The target is the FAD assembly factor SdhE from Candidatus Pelagibacteraceae.

Target sequence: MNKLDAIKRKIKYRSEYRGIKEMDLLLGSFVKKYINIFDYNELLSLYEILEKDDDVIFKWYTGKKENINIPKNKVSDTLKKFKLK

Starting minibinder sequence: MSPEEIREAIARLEALKDSYENELVEVSAQQDAGGGLSRREMAELHRRDRELHRIVVRIQRAIDALKAML

The predicted pose of the binder on its target:
């Protein structure tokens, strides 16, 4: 198993086993769309976001203010703009 | 720092990152094998996994900052 495969498997697991139903749908859909598009460093950034508690991610996603616990980068900017259909 | 010193620092950080990434792959393999591990042992692997990911991300951030100086 190489490092790219390892991080992808962890991202898939982390996105599917959340405590909030709305976050399962949002993050699961986001991961399905981008898991094979993001490169390794972007997947590291994605995993850092997924390590946060659901309420932290939700408040950041829906809020107007920057959240110091969610780093601002290409991946988080992409997630912030991502919408469920 | 000179450009040469920046490049040397990047190279050392890349080597350090590679070492931690190898450990992370090994932890992932142990998690996947799973058999014979207690709940406590699996929890230890998950804890170590999160620690290693944080280290790798911090090193990558340092590398990115140094590259931006070039």
């Amino acid at each position: 198993m190489n490092k790219l495969d390892a991080i992808k498997r962890k991202i898939k697991y982390r996105s599917e086993y959340r405590g909030i139903k709305e976050m399962d749908l949002l993050l699961g859909s986001f991961v399905k769309k981008y898991i094979n598009i993001f490169d390794y460093n972007e997947l590291l950034s994605l995993y850092e976001i997924l390590e946060k508690d659901d309420d932290v991610i939700f408040k950041w996603y829906t809020g107007k203010k920057e959240n110091i616990n969610i780093p601002k980068n290409k991946v988080s900017d992409t997630l912030k703009k991502f919408k469920l259909k | 720092m000179s450009p040469e010193e920046i490049r040397e620092a990047i190279a050392r950080l890349e080597a350090l990152k590679d070492s931690y990434e190898n450990e992370l792959v090994e932890v992932s393999a142990q998690q996947d094998a799973g058999g014979g591990l207690s709940r406590r042992e699996m929890a230890e692997l998950h804890r170590r996994d999160r620690e290693l990911h944080r280290i790798v991300v911090r090193i990558q951030r340092a590398i990115d900052a140094l590259k931006a100086m070039l």

Every structure and outcome described here is a computational prediction, and none has been measured.

What happens when the binder takes E21S/Q60E, removing an acid from its first helix and adding one to its second? The starting design has no reliable pose, so neither old residue has known contacts. The variant ranks lower. It also lacks a reliable pose, leaving no contacts to explain the drop.

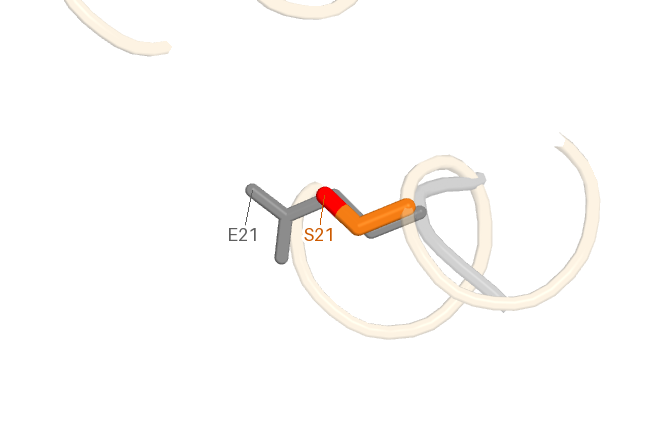
E21S, with the old binder laid onto the new pose and no target residue near enough to draw; close-ups show old side chains in gray, new ones in orange and target residues in blue. Here and below, any dashes link polar atoms that lie close in one sampled model; only those that persist from model to model count as bonds in the text.

How does the starting design respond to E21K/R61Q, which reverses a charge on the first helix and removes one from the second? Neither original residue has an established partner. Predicted affinity decreases. The binder's placement stays uncertain, and the effects of the two swaps cannot be separated.

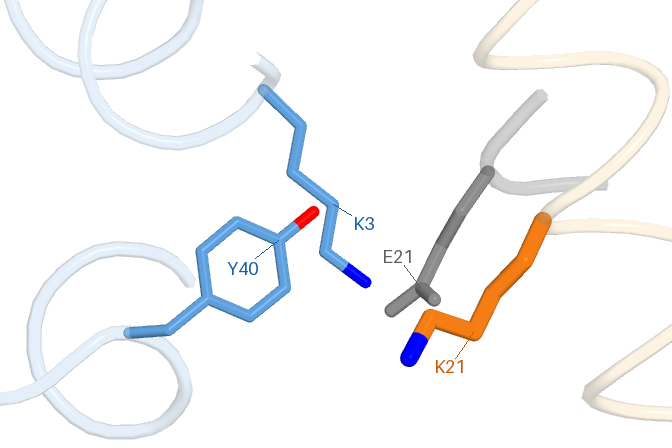
E21K, shown with target K3 and Y40.

What about V25A/A29S, which trims a valine and adds a hydroxyl on the first helix? Again, the old residues have no dependable contacts. The pair is predicted to be harmful. No convincing complex emerges, so the cause is unclear.

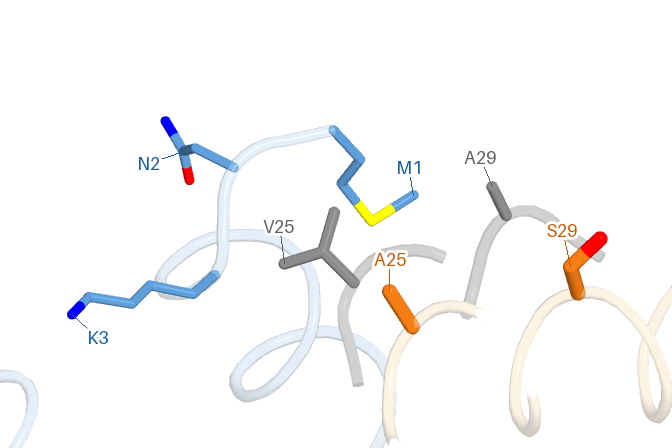
V25A/A29S, shown with target M1, N2 and K3.

What does V57K do, replacing a compact nonpolar residue on the second helix with a long, charged one? The valine has no known partner in the starting design. By the model, this variant is less likely to bind. With the pose still unresolved, contacts offer no explanation, and the start remains the running best.

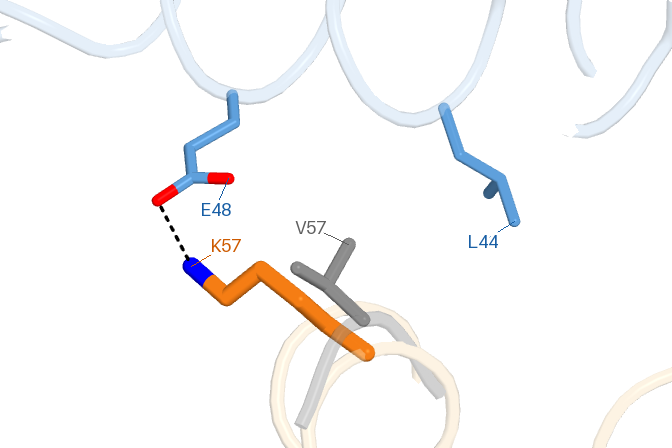
V57K, shown with target L44 and E48.

How does H53F fare, exchanging a polar ring on the second helix for a nonpolar one? The histidine has no defined contacts. The variant ranks far higher and becomes the running best. A credible pose now appears, with binder F53 nestled against target I7, L44, Y47, E48 and E51. The first three offer a largely hydrophobic surface, and the glutamates can contribute the carbon parts of their side chains. Phenylalanine probably anchors the binder here because, unlike histidine, it has no polar ring atoms that need partners when buried.

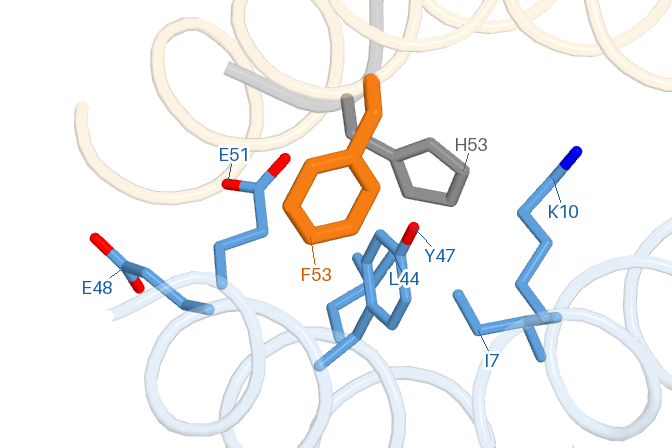
H53F, shown with target I7, K10, L44, Y47, E48 and E51.

With F53 carried forward, what is the effect of L24K? The leucine, on the binder's first helix, rests against target K10. Predicted affinity decreases sharply. The new lysine only grazes K10, whose hydrogen bond to the binder moves from S28 to Q31. Leucine can lie along the carbon stem of a lysine, whereas a second lysine probably gives up that fit and brings a repelling charge.

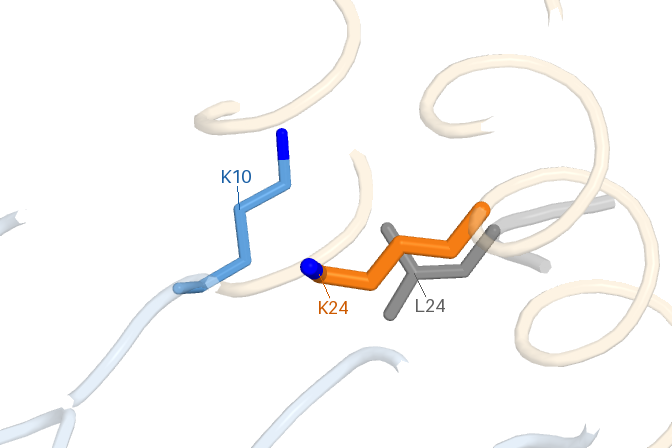
L24K, shown with target K10.

What follows from E21M, a swap to an uncharged side chain of similar length? In the running best, E21 lies against target K3 and Y40, making a salt bridge with the lysine and a hydrogen bond with the tyrosine. The variant is much less likely to bind, by the model. It no longer has a trustworthy pose. Methionine cannot reproduce the carboxylate's interactions, which suggests that they help hold the first helix in place.

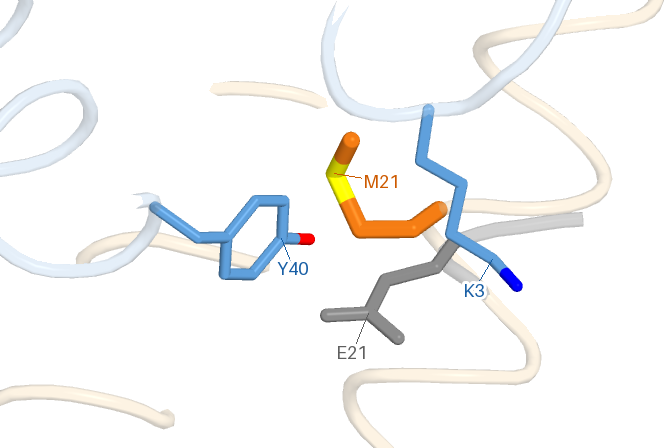
E21M, shown with target K3 and Y40.

How does E21D/A29S compare, shortening that acid and adding a hydroxyl farther along the helix? Binder E21 bonds to target K3 and Y40, while A29 just brushes target M1. The variant ranks lower. D21 keeps both bonds, and S29 still hardly reaches M1. Binder K17 gains a hydrogen bond to target N41 and binder D32 meets M1, but the binder's D49, F53 and Q60 lose their packing with target K10, I7 and L44, respectively. The shorter acid may shift the binder to reach its partners, although the second swap could also contribute.

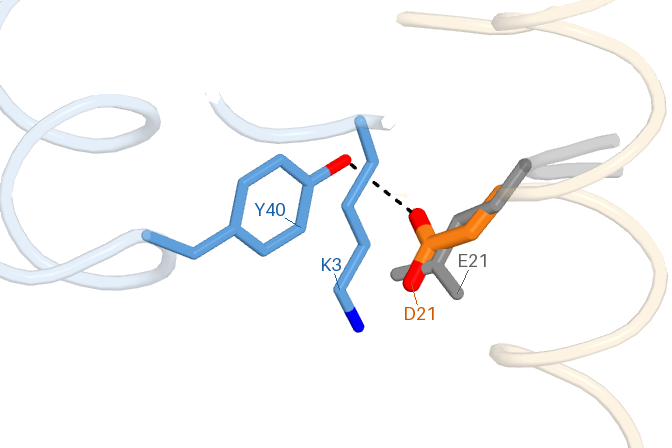
E21D, shown with target K3 and Y40.

What does the model make of K17Y? This lysine on the binder's first helix sits near the like charge of target K3, and tyrosine would remove that pairing. The swap is predicted to be very harmful. The complex loses its well-defined pose, so any relief from repulsion is evidently not enough. A bulky ring may fit poorly here, though no reliable contacts are available to confirm it.

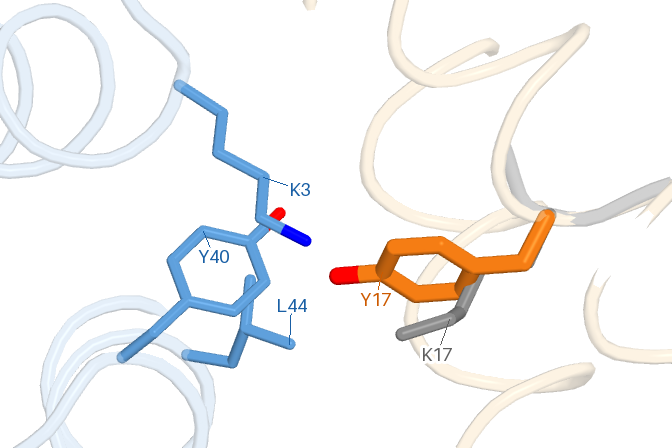
K17Y, with the variant laid onto the earlier design's pose, shown with target K3, Y40 and L44.

And K17R, which keeps the positive charge that the binder's lysine holds near target K3? Predicted affinity decreases. Arginine sits by the same like charge, so the contacts do not account for the difference. Both replacements tried here are bulkier than lysine, which may point to limited room.

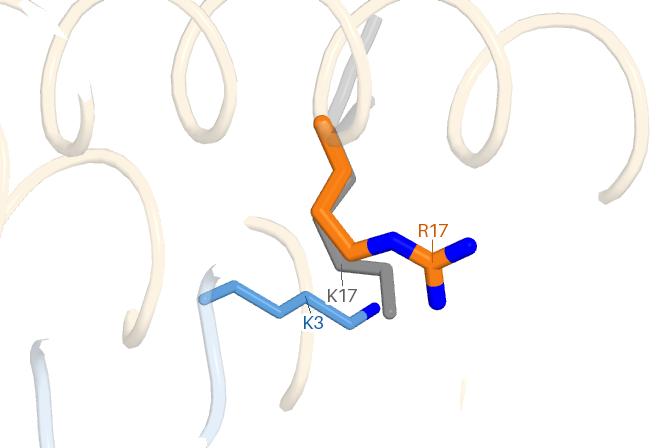
K17R, shown with target K3.

What comes of L24I, which keeps the size and nonpolar character of the leucine lying on target K10 but moves its branch? The variant ranks about the same, and the running best is unchanged. I24 only skims target A6. Binder S28 loses its hydrogen bond to K10, and binder D32 and F53 part from target R9 and L44. In return, binder V25 meets target N2, while K10 gains packing from binder R50 and a backbone hydrogen bond with binder H46. These changes seem to balance, suggesting that the position tolerates another aliphatic residue far better than a lysine.

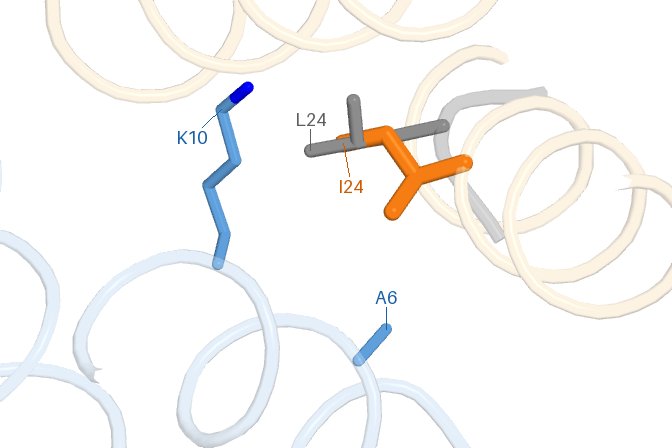
L24I, shown with target A6 and K10.

Where does E21Y lead, putting a hydroxyl-bearing ring in place of the glutamate that bonds to target K3 and Y40? The modelled interface deteriorates severely, and no dependable pose remains. Tyrosine can form hydrogen bonds, but it is larger than glutamate and has no negative charge to offer K3. As with methionine, losing the carboxylate is a likely part of the cost.

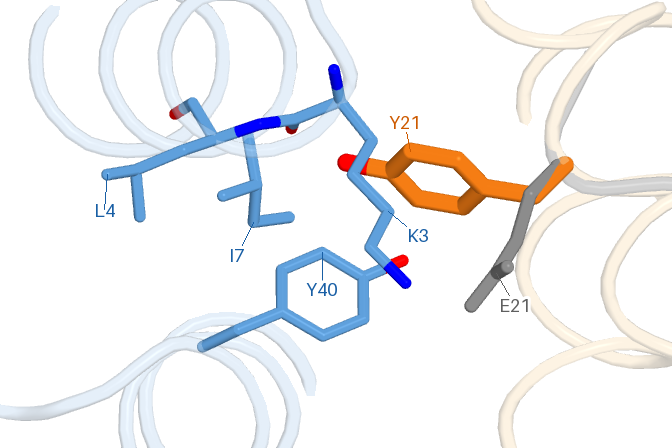
E21Y, with the variant laid onto the earlier design's pose, shown with target K3, L4, I7 and Y40.

How does R54Q affect the second helix, where the arginine forms a salt bridge with target E51? The swap is predicted to be harmless, though with no gain, and is not kept. Q54 hydrogen-bonds to E51 and binder R50 takes over the salt bridge, while binder D49 loses its packing on target K10. The charge at position 54 appears dispensable when a neighbor can supply it.

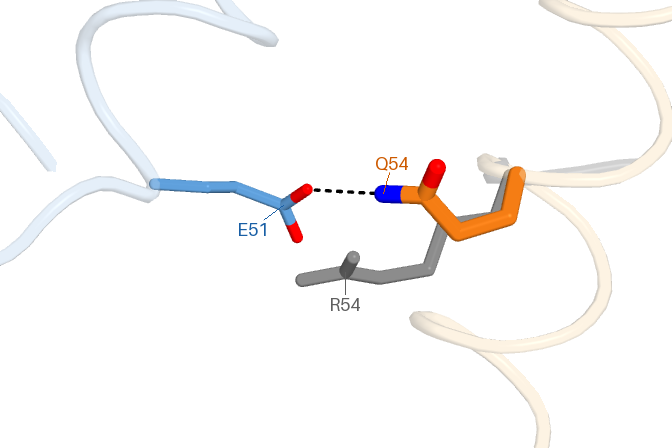
R54Q, shown with target E51.

What is the result of F53H/V56L, restoring the histidine and enlarging a nearby valine? Binder F53 sits among target I7, L44, Y47, E48 and E51, and V56 touches L44. This variant ranks far lower. Like the earlier designs with H53, it has no reliable pose. Loss of the hydrophobic anchor is the likeliest cause, and V56L cannot be judged separately.

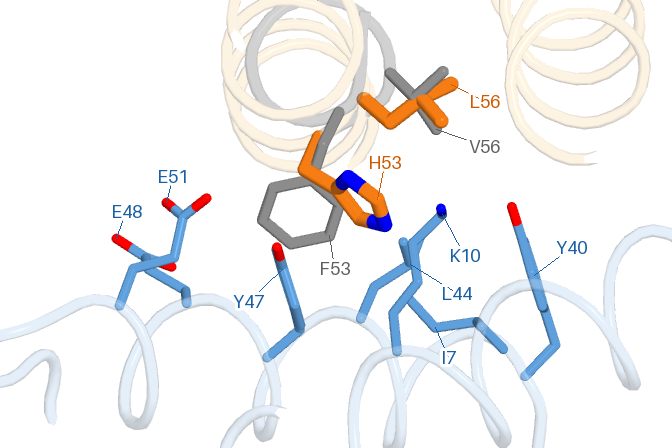
F53H/V56L, shown with target I7, K10, Y40, L44, Y47, E48 and E51.

What if both arginines in R54V/R61P are replaced at once? Binder R54 pairs with target E51, while R61 makes a salt bridge to target E48 and a hydrogen bond to target S45. Predicted affinity decreases steeply. Neither new residue keeps a lasting contact. Binder D32 and D49 also lose their packing on target R9 and K10, and binder K17 moves away from target K3. Both acids lose these partners, and proline may distort the second helix. The earlier tolerance of Q54 casts suspicion on R61P, but valine cannot hydrogen-bond as glutamine does, so either swap may matter.

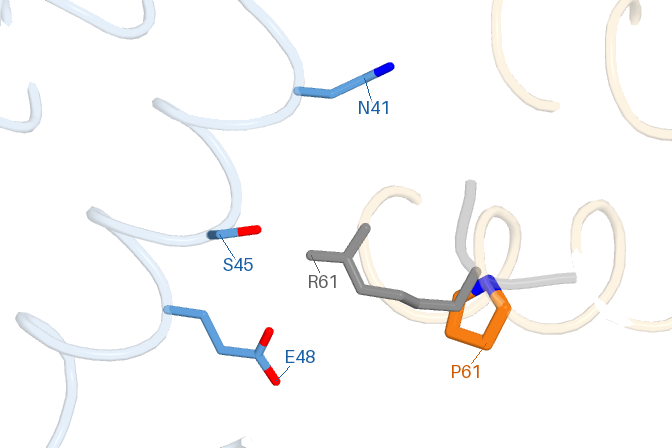
R61P, shown with target N41, S45 and E48.

How do the swaps in E21L/R54K play out together? Binder E21 bonds to target K3 and Y40, and binder R54 to target E51. The variant is less likely to bind, by the model. K54 preserves the salt bridge and packs against E51, while L21 lies on target K3 and I7 without the glutamate's bonds. Binder D18 now forms a salt bridge with K3, and binder N22 and Q31 hydrogen-bond to K3 and target K10, respectively. Binder D32 and F53 lose contact with target R9 and E48. The substitute bonds may explain why a pose survives here but not with M21 or Y21. Losing the glutamate is the more plausible cost, though the pairing leaves that uncertain.

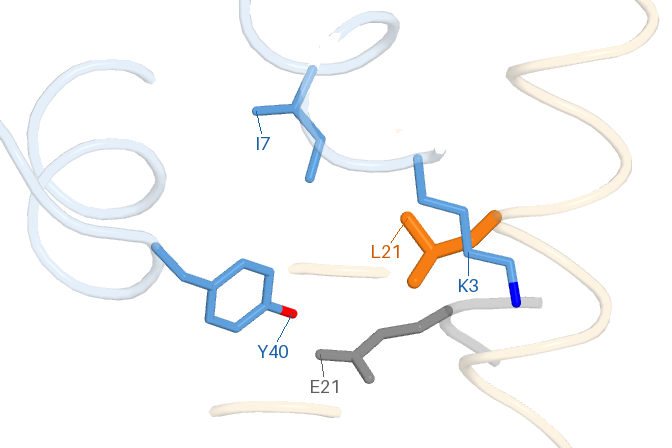
E21L, shown with target K3, I7 and Y40.

What does R50T change, placing a small hydroxyl-bearing residue on the second helix where an arginine barely reaches target E51? The modelled interface improves, and this variant becomes the running best. T50 hydrogen-bonds to target K10, which loses its bond to binder S28 and its packing with binder L24. On the first helix, V25, S28 and D32 settle against target N2, A6 and M1, respectively, while binder F53 leaves target L44. Threonine probably suits the site by giving K10 a partner and removing a bulky like charge from its surroundings.

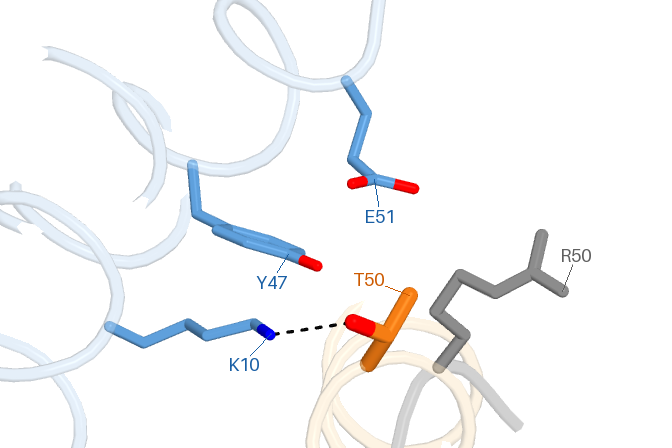
R50T, shown with target K10, Y47 and E51.

With T50 also carried forward, how does L16A/F53L perform? L16, on the binder's first helix, has no consistent target contact, and F53 now rests on target A6, I7, K10 and Y47. Predicted affinity increases, and both swaps are kept. A16 likewise makes no lasting contact. L53 stays against I7, K10 and Y47, while binder L24 now packs on A6. Leucine may fit the adjusted site more comfortably, suggesting that the anchor needs to be hydrophobic but need not be aromatic. An indirect contribution from L16A cannot be excluded.

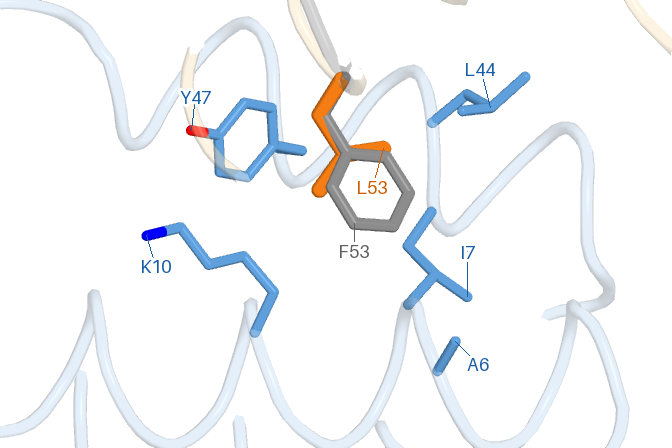
F53L, shown with target A6, I7, K10, L44 and Y47.

This variant, L16A/R50T/H53L relative to the start, is the best overall. It ranks far higher than the starting design and has a confidently predicted interface.

Final sequence: MSPEEIREAIARLEAAKDSYENELVEVSAQQDAGGGLSRREMAELHRRDTELLRIVVRIQRAIDALKAML

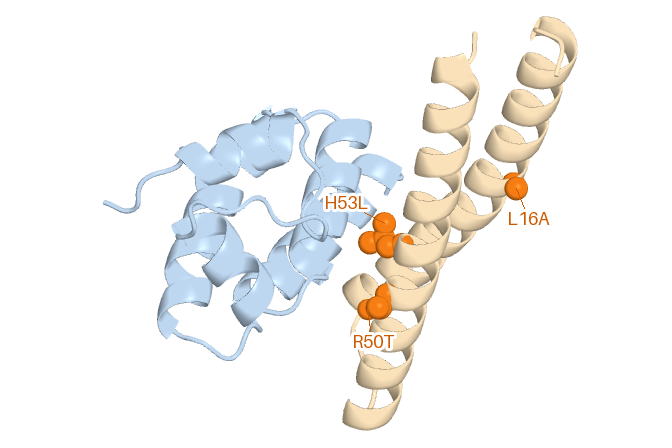
The whole final complex, with the target in pale blue, the binder in pale orange and side chains that differ from the start as orange spheres.

For this target, the predictions favor a hydrophobic anchor surrounded by well-matched polar partners. Binder position 53 needs a nonpolar side chain, leucine or phenylalanine, against target I7 and Y47. Glutamate is preferred at binder position 21 for target K3 and Y40, and threonine at position 50 for target K10, which also pairs with binder D49 and bonds through the backbone with binder H46. Binder position 24 favors an aliphatic residue near target A6 and K10.

Around these positions, binder V56, V57 and Q60 cover target L44, and binder V25 and S28 meet the target's N-terminal end. Complementary charges complete the modelled interface, with binder D32 at target R9, binder R54 at target E51 and binder R61 at target E48. Most of these supporting residues are not tested in isolation, although position 54 accepts glutamine when R50 is present.

The predictions argue against histidine at binder position 53, lysine at 24, replacing the glutamate at 21, and tyrosine or arginine at 17. They also disfavor removing the arginines at 54 and 61 together, at least when that puts a proline into the helix.